# Substitutions in a minibinder against a Dabb family protein

The target was a Dabb family protein from Alphaproteobacteria.

Target sequence: MIGDRSLRLPASGGFMEKETDISCKYFAHMVFFQLLDLSDPAVDAFLDYCVRYLSGHDGQVHFSLGLRAVNIHRDVSDSSFDVAMHIVFKNRGKYDDYAASQQHADFITDTAGMSTGRRVSDSYIERAVVGLP

Starting binder: RKEGMRALLQKDPAFIAELIRFRLDHPEAFTALEFASPGVRARYERLMTEADRKAAEHGLSAADLEWYLENPV

Predicted structure:
């Protein structure tokens, strides 16, 4: 059985870019925000902005948001962020379109001052086994 | 400023995507151009010239464009 296509990963038999092949891979875009105001209403408002402006873009095969697991106390666990955003795009080009979208620009403008910093971790997906429901 | 950026994004989204991709792939062009390879430097110069022209068509400065391209989230 070929891998779980419910993740909307591209079919393996259609097309291959030459040497780099990275242009065909799914692109995982993870953003870890630090927030100024950590009260429940402020966090909820920020999560709502993320969904409103950043979800639903063409080529997104996954979008989710989480709060840092504050009960985890390991040396290797990053504790510097408050909100994690997890996006998977069908390919790098769809991420580029997202970053150049009006909705993305509006998010930056409309949430200015809510976030005090962010860290981004981007990767090309090499293996995908099980998708979320 | 927002209206000009909106118009640019509506008219030339592929160019803006190319510019963002270039910025992400070659940050050295934007921080230390003299150390960029000749090919990267030439592409930077072409892209910036075109970006300035497109921005001016919509009442934007180079700084306005840079603000919107600063950090994708």
């Amino acid at each position: 059985m070929i891998g779980d296509r419910s993740l909307r990963l591209p079919a393996s038999g259609g097309f291959m870019e030459k040497e780099t092949d990275i242009s065909c891979k799914y692109f995982a875009h993870m953003v870890f925000f630090q927030l100024l105001d950590l009260s429940d209403p402020a966090v909820d408002a920020f999560l709502d902005y993320c969904v409103r402006y950043l979800s639903g873009h063409d080529g997104q095969v996954h979008f989710s948001l989480g709060l840092r697991a504050v009960n985890i106390h390991r040396d290797v666990s990053d504790s510097s962020f408050d909100v994690a955003m997890h996006i998977v795009f069908k390919n790098r080009g769809k991420y580029d379109d997202y970053a150049a979208s009006q909705q993305h620009a509006d998010f930056i403008t409309d949430t200015a001052g809510m976030s005090t910093g962010r860290r981004v971790s981007d990767s090309y997906i090499e293996r995908a086994v099980v998708g979320l429901p | 400023r927002k209206e000009g950026m909106r118009a640019l994004l509506q008219k030339d989204p592929a160019f803006i995507a190319e510019l963002i991709r270039f910025r992400l792939d070659h940050p050295e062009a934007f921080t230390a151009l003299e150390f960029a390879s000749p090919g990267v430097r030439a592409r930077y110069e072409r892209l910036m010239t075109e970006a300035d022209r497109k921005a001016a068509e919509h009442g934007l400065s180079a700084a306005d464009l840079e603000w919107y391209l600063e950090n994708p989230v």

Nothing here was measured, so every structure and binding outcome is a prediction.

## L24->H

With L24->H in place, the target was predicted to be engaged less well than by the starting design. A leucine in helix 2 became a polar ring, but neither binder settled into a reliable pose, so contacts could not explain the drop.

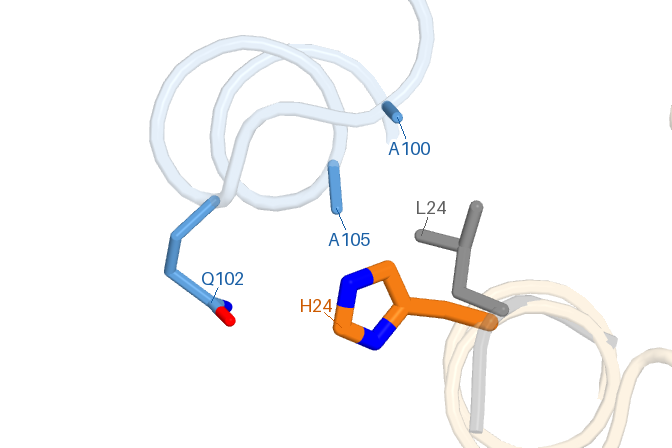
L24->H near target A100, Q102 and A105, with the old binder laid onto the new pose (old side chain gray, new one orange, target residues blue). In every panel, a dashed line is a polar contact in that particular model; a bond that most other predictions lack is treated as absent in the text.

## R21->Q + W67->S + V73->R

The sequence containing R21->Q + W67->S + V73->R was predicted to bind more loosely. The substitutions fell in helix 2, helix 5 and the C-terminal tail. There was still no trustworthy interface to interpret, and the start remained the working design.

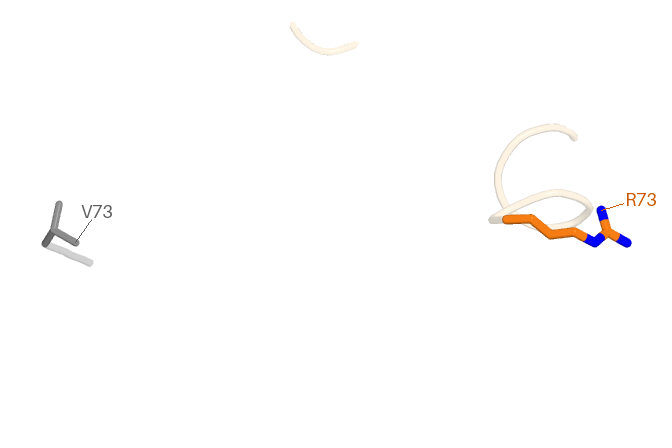
V73->R, with the old binder laid onto the new pose and no target residue close enough to draw.

## L9->E + R21->D

With L9->E + R21->D, the modelled complex seemed more loosely bound. Putting acids into helices 1 and 2 left the binder's placement unresolved, and both were discarded.

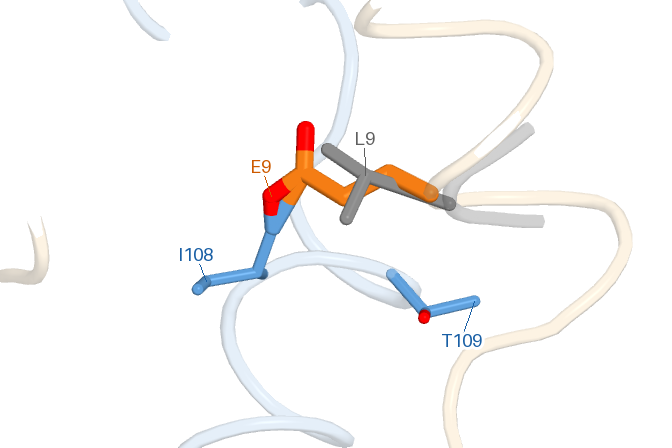
L9->E near target I108 and T109, with the old binder superimposed on the new pose.

## P72->Q

With P72->Q in the tail, predicted engagement improved, and this mutant became the working design. A credible pose emerged, with binder Q72 against target H104. Proline restricts the backbone and lacks an amide hydrogen, so removing it may have mattered as much as adding glutamine.

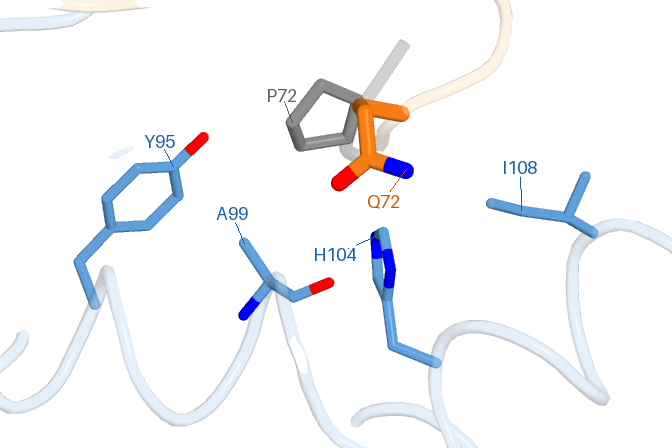
P72->Q with target Y95, A99, H104 and I108.

## L9->F + W67->F

The sequence containing L9->F + W67->F was computed to bind more tightly, and both substitutions were kept. In helix 1, L9 had met only target Q102, whereas F9 spread across A100, S101, Q102 and A105. In helix 5, the smaller F67 retained target I108 and A112 but gave up T109. Binder K2 also reached target D106. The broader coverage by F9 was a plausible source of the gain, though neither substitution was tested alone.

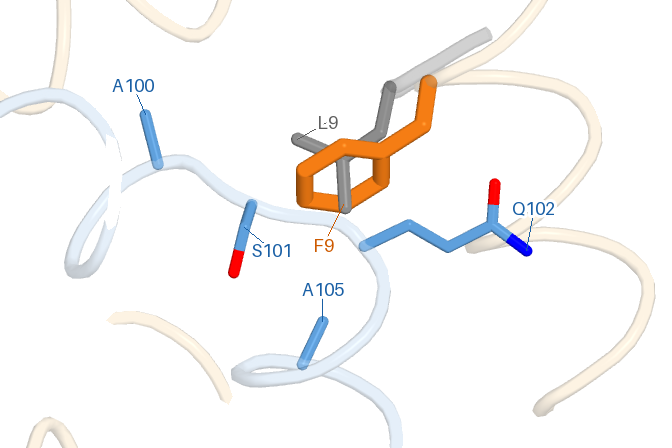
L9->F with target A100, S101, Q102 and A105.

## I20->V

With I20->V, the predicted complex seemed looser than that of the working design, so isoleucine stayed. Either side chain in helix 2 rested on target A99 and A100. Binder Y68 gained a hydrogen bond to the target's A99 backbone, while binder F67 lost target A112. Valine, one carbon smaller, may have covered the alanines less snugly.

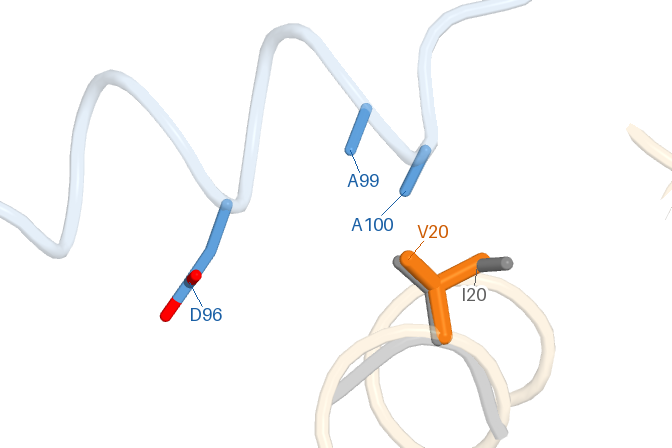
I20->V with target D96, A99 and A100.

## I20->L + F35->R

With I20->L + F35->R in place, the target was engaged less well in the prediction, and the pair was dropped. Binder L20 still lay on target A99 and A100, and loop position 35 had no lasting contact before or after. Binder Y68 bonded to the target's A99 backbone and binder V73 gained packing against target H104, but binder L24 lost target Y95.

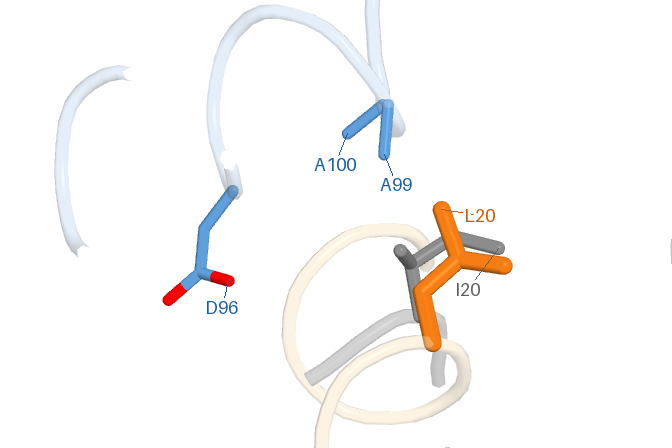
I20->L from the double mutant, with target D96, A99 and A100.

## F9->T

The sequence containing F9->T was predicted to bind far more loosely and was set aside. The ring had covered target A100, S101, Q102 and A105, and with the small, polar threonine the binder could no longer be placed reliably. That suggested F9 was an anchor.

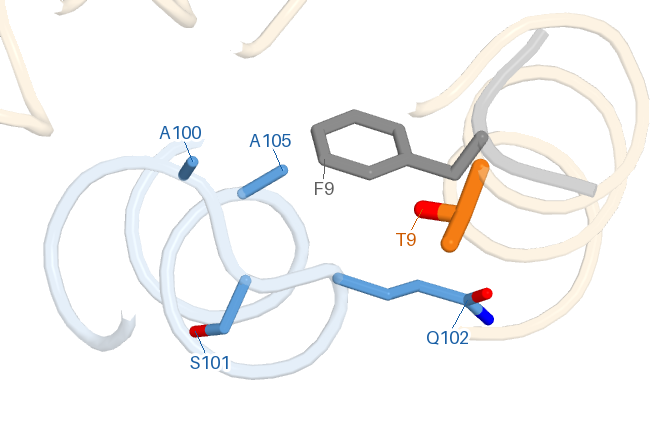
F9->T laid onto the earlier pose, with target A100, S101, Q102 and A105.

## I20->L

With I20->L alone, the modelled complex seemed more loosely bound. Leucine kept the contacts with target A99 and A100, and the bond from binder Y68 appeared again, but binder K2 left target D106. Since both a smaller side chain and an isomer had fallen short, this spot probably preferred the particular shape of isoleucine, which was retained.

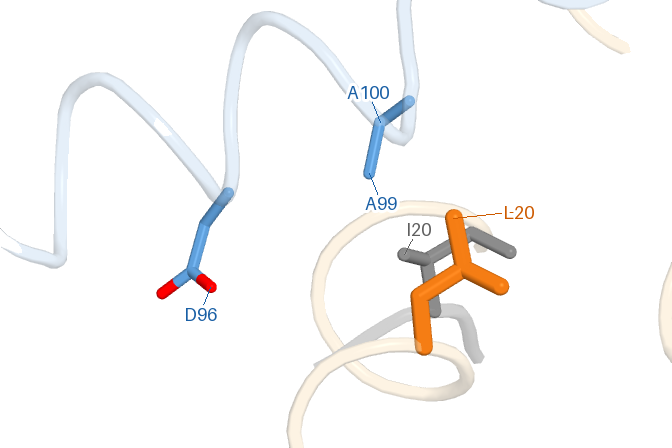
I20->L with target D96, A99 and A100.

## M5->F + L24->H

With M5->F + L24->H in place, the target was predicted to be engaged better, giving a new working design. Like leucine, binder H24 sat against target Y95 and D96, but it also hydrogen bonded to D96. Binder F5 grazed target T109, where M5 had made no stable contact, and binder Y68 bonded to the target's A99 backbone.

That last bond had also appeared in weaker mutants, so it was unlikely to be the whole explanation. L24->H had hurt the starting design, perhaps because histidine paid off only once the binder was seated beside a polar partner, although F5 may also have contributed here.

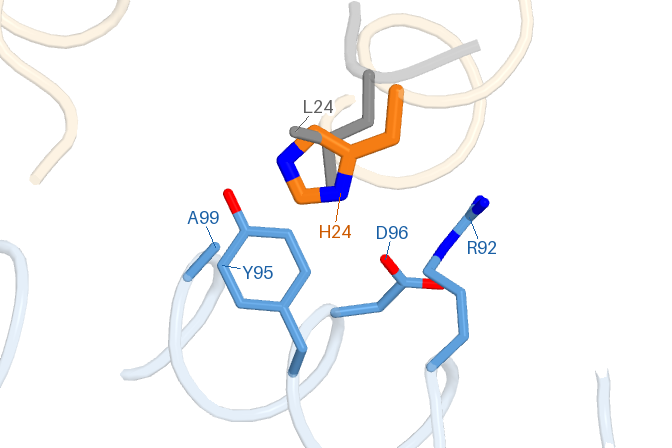
L24->H with target R92, Y95, D96 and A99.

## D52->L

The sequence containing D52->L bound with about the same predicted tightness and was not adopted. Neither residue at this helix 4 position made lasting contact with the target, which probably explained the indifference to losing a charge.

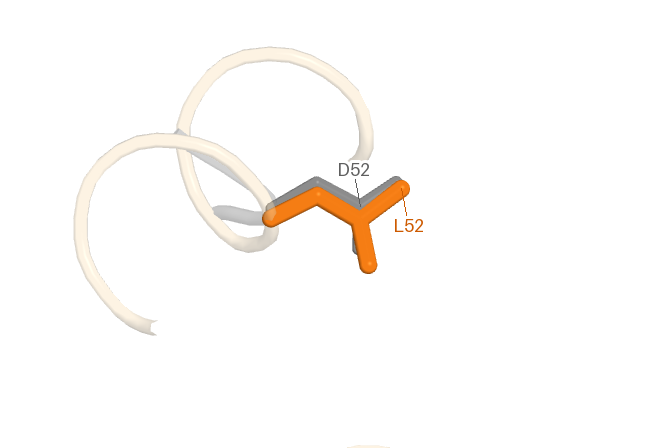
D52->L, with no target residue near enough to show.

## F9->H + H24->D

With F9->H + H24->D, the computed complex seemed far more loosely bound, and neither was kept. Binder H9 hydrogen bonded to the target's A100 backbone but no longer reached A105. Binder D24 replaced histidine's packing and hydrogen bond with a negative charge beside target D96, a likely repulsion. The binder's Y68 bond also vanished, and its V73 traded target L54 for R118. Either substitution could have done the damage.

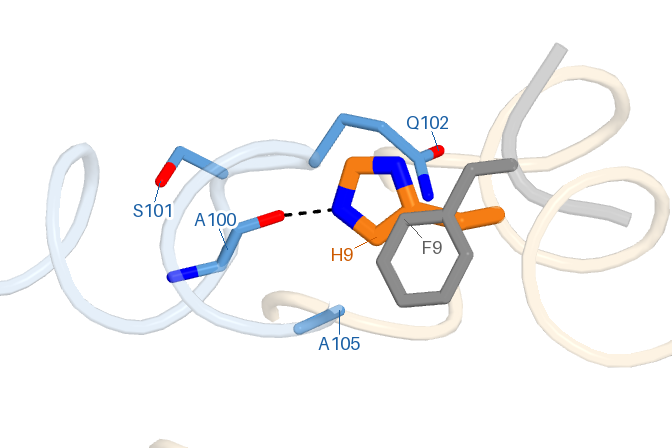
F9->H with target A100, S101, Q102 and A105.

## A7->S + A17->K + A55->F

With A7->S + A17->K + A55->F in place, predicted engagement improved, and all three were carried forward. Binder A17 had only brushed target A100, and K17 also brushed D97, possibly adding some charge attraction. Positions 7 in helix 1 and 55 in helix 4 had no persistent contacts either way. Binder N71 newly leaned on target I108, but these modest changes did not clearly explain the gain.

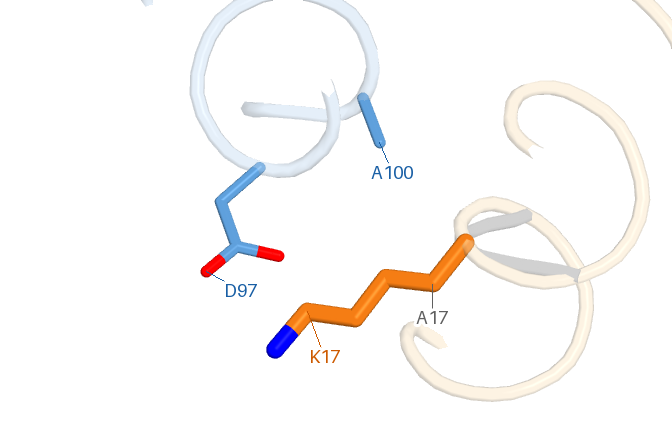
A17->K with target D97 and A100.

## R1->K + F67->Y

The sequence containing R1->K + F67->Y was predicted to bind much more loosely and was rejected. Binder K1 lost arginine's contact with target T109. Binder F67 had by now covered target I108, T109 and A112, whereas Y67 held only I108. Contacts from binder H24, Y68 and N71 disappeared too. The added hydroxyl may have suited this largely nonpolar patch poorly, though its effect could not be separated from that of K1.

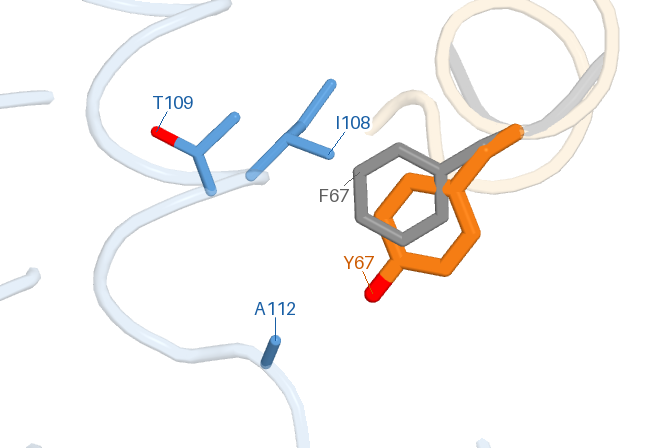
F67->Y with target I108, T109 and A112.

## R6->W + Q10->N + D25->E

With R6->W + Q10->N + D25->E, the modelled complex seemed far looser, leaving the working design unchanged. Binder W6 still met target Q102, but a hydrogen bond replaced arginine's salt bridge to target D106. The shorter N10 lost a glancing contact with target Q102, while E25 preserved the salt bridge to target R92.

Binder K17 gained target D96, but binder H24 lost its hydrogen bond there and binder I20 came off target A99 and A100. Both the missing charge and a disturbed helix 2 could have contributed.

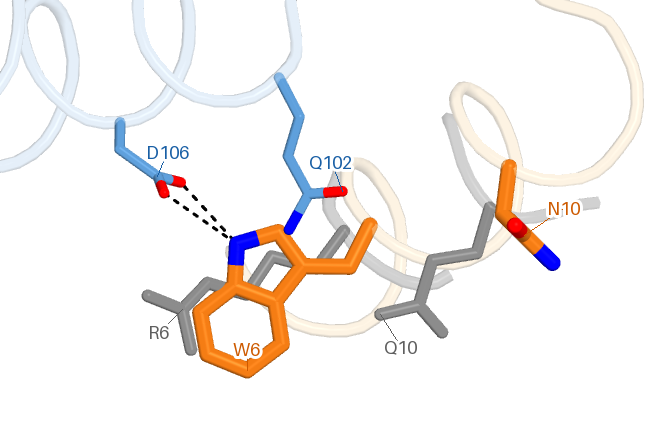
R6->W + Q10->N with target Q102 and D106.

## V73->N

With V73->N in place, the target was predicted to be engaged far less well, so valine stayed. This terminal residue had nestled among target F33, L54, H104, F107 and R118, its backbone hydrogen bonding to target H29, Y98 and H104. Asparagine left no dependable pose, probably because burying an amide in such a greasy pocket was costly.

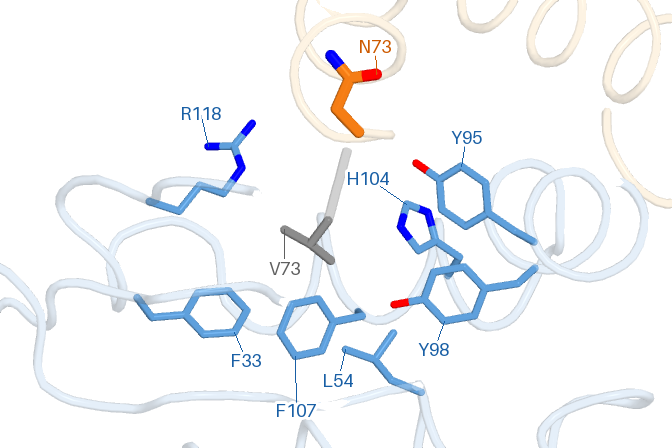
V73->N laid onto the earlier pose, with target residues including F33, L54, H104, F107 and R118.

## R21->Q + N71->S

The sequence containing R21->Q + N71->S was computed to bind far more loosely and was discarded. Binder R21 had formed a salt bridge with target D96, despite the like charge of target R92 nearby. The mutant adopted a different pose, with Q21 against target T109 and position 71 moving from target I108 to G117 and R118. Losing the salt bridge may have released helix 2, but neither substitution was isolated.

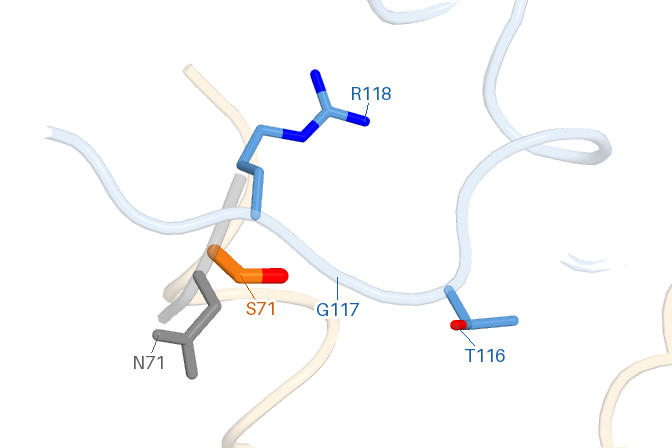
N71->S near target T116, G117 and R118, with the old binder laid onto the new pose.

## H24->Q

With H24->Q, the predicted complex seemed much more loosely bound, and histidine was retained. No convincing pose remained. Glutamine can also hydrogen bond, so the flat ring's fit against target Y95 and D96 probably mattered beyond polarity alone.

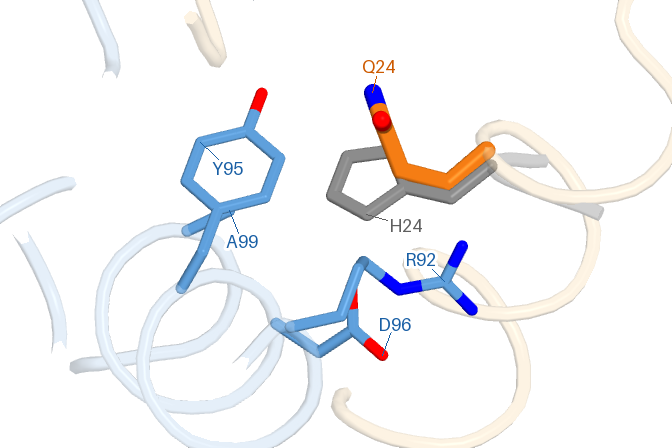
H24->Q superimposed on the earlier pose, with target R92, Y95, D96 and A99.

## K2->R + F9->Q + Q10->R

With K2->R + F9->Q + Q10->R in place, predicted engagement was far worse, and none was kept. Binder R2 formed salt bridges with target D106 and D110, where lysine had bridged only D110, and R10 lost the light touch on target Q102. Binder Q9 hydrogen bonded to the target backbone at A100 and Q102, but its packing shrank to Q102.

Elsewhere, binder F5 left target T109, binder H24 exchanged its hold on target D96 for a hydrogen bond to Y95, and binder K17 reached D96. The new polar contacts apparently failed to repay the lost packing, consistent with the other replacements of F9.

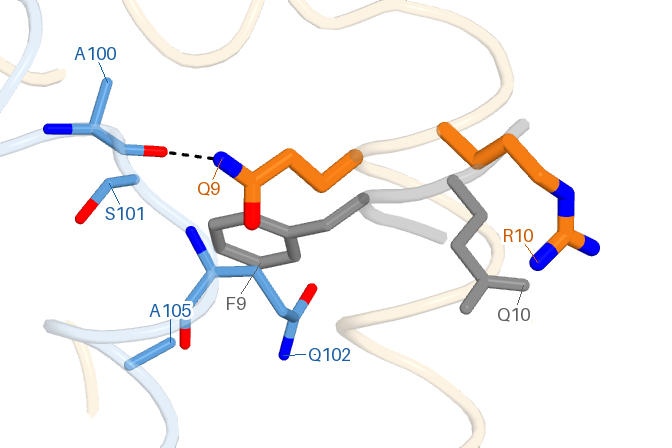
F9->Q + Q10->R with target A100, S101, Q102 and A105.

## The final design and what the target wants

The best design combined M5->F + A7->S + L9->F + A17->K + L24->H + A55->F + W67->F + P72->Q. It had a confidently modelled interface and was predicted to bind far better than the start.

Final binder: RKEGFRSLFQKDPAFIKELIRFRHDHPEAFTALEFASPGVRARYERLMTEADRKFAEHGLSAADLEFYLENQV

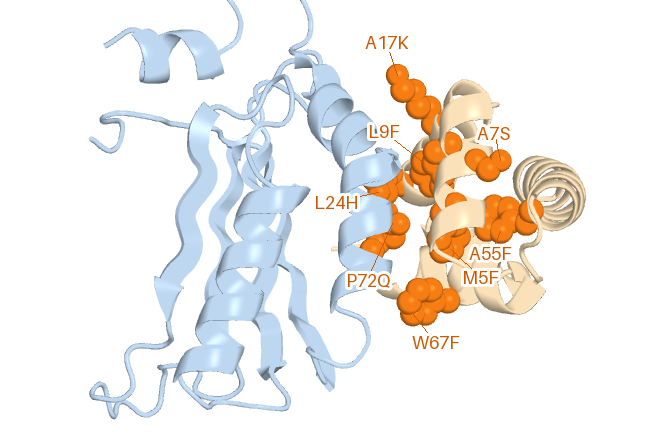
The final complex, with the target pale blue, the binder pale orange and side chains that differ from the start as orange spheres.

The predictions favored well-fitted nonpolar side chains on the binder: phenylalanine at 9 over target A100, S101, Q102 and A105, isoleucine at 20 on target A99 and A100, and phenylalanine at 67 on target I108, T109 and A112. In the tail, they favored glutamine over proline at 72, followed by a terminal valine in the pocket lined by target F33, L54 and F107.

Around that packing, the favored design set histidine at 24 against target Y95 and D96. It also paired binder K2, R6, R21 and D25 with target D110, D106, D96 and R92, respectively, although none of these salt bridges was tested alone.

The predictions argued against polar residues at binder positions 9 and 73, valine or leucine at 20, and glutamine at 24. Less directly, from combined substitutions, they also discouraged an acid facing target D96, tyrosine at binder position 67, and giving up the arginines at 6 and 21.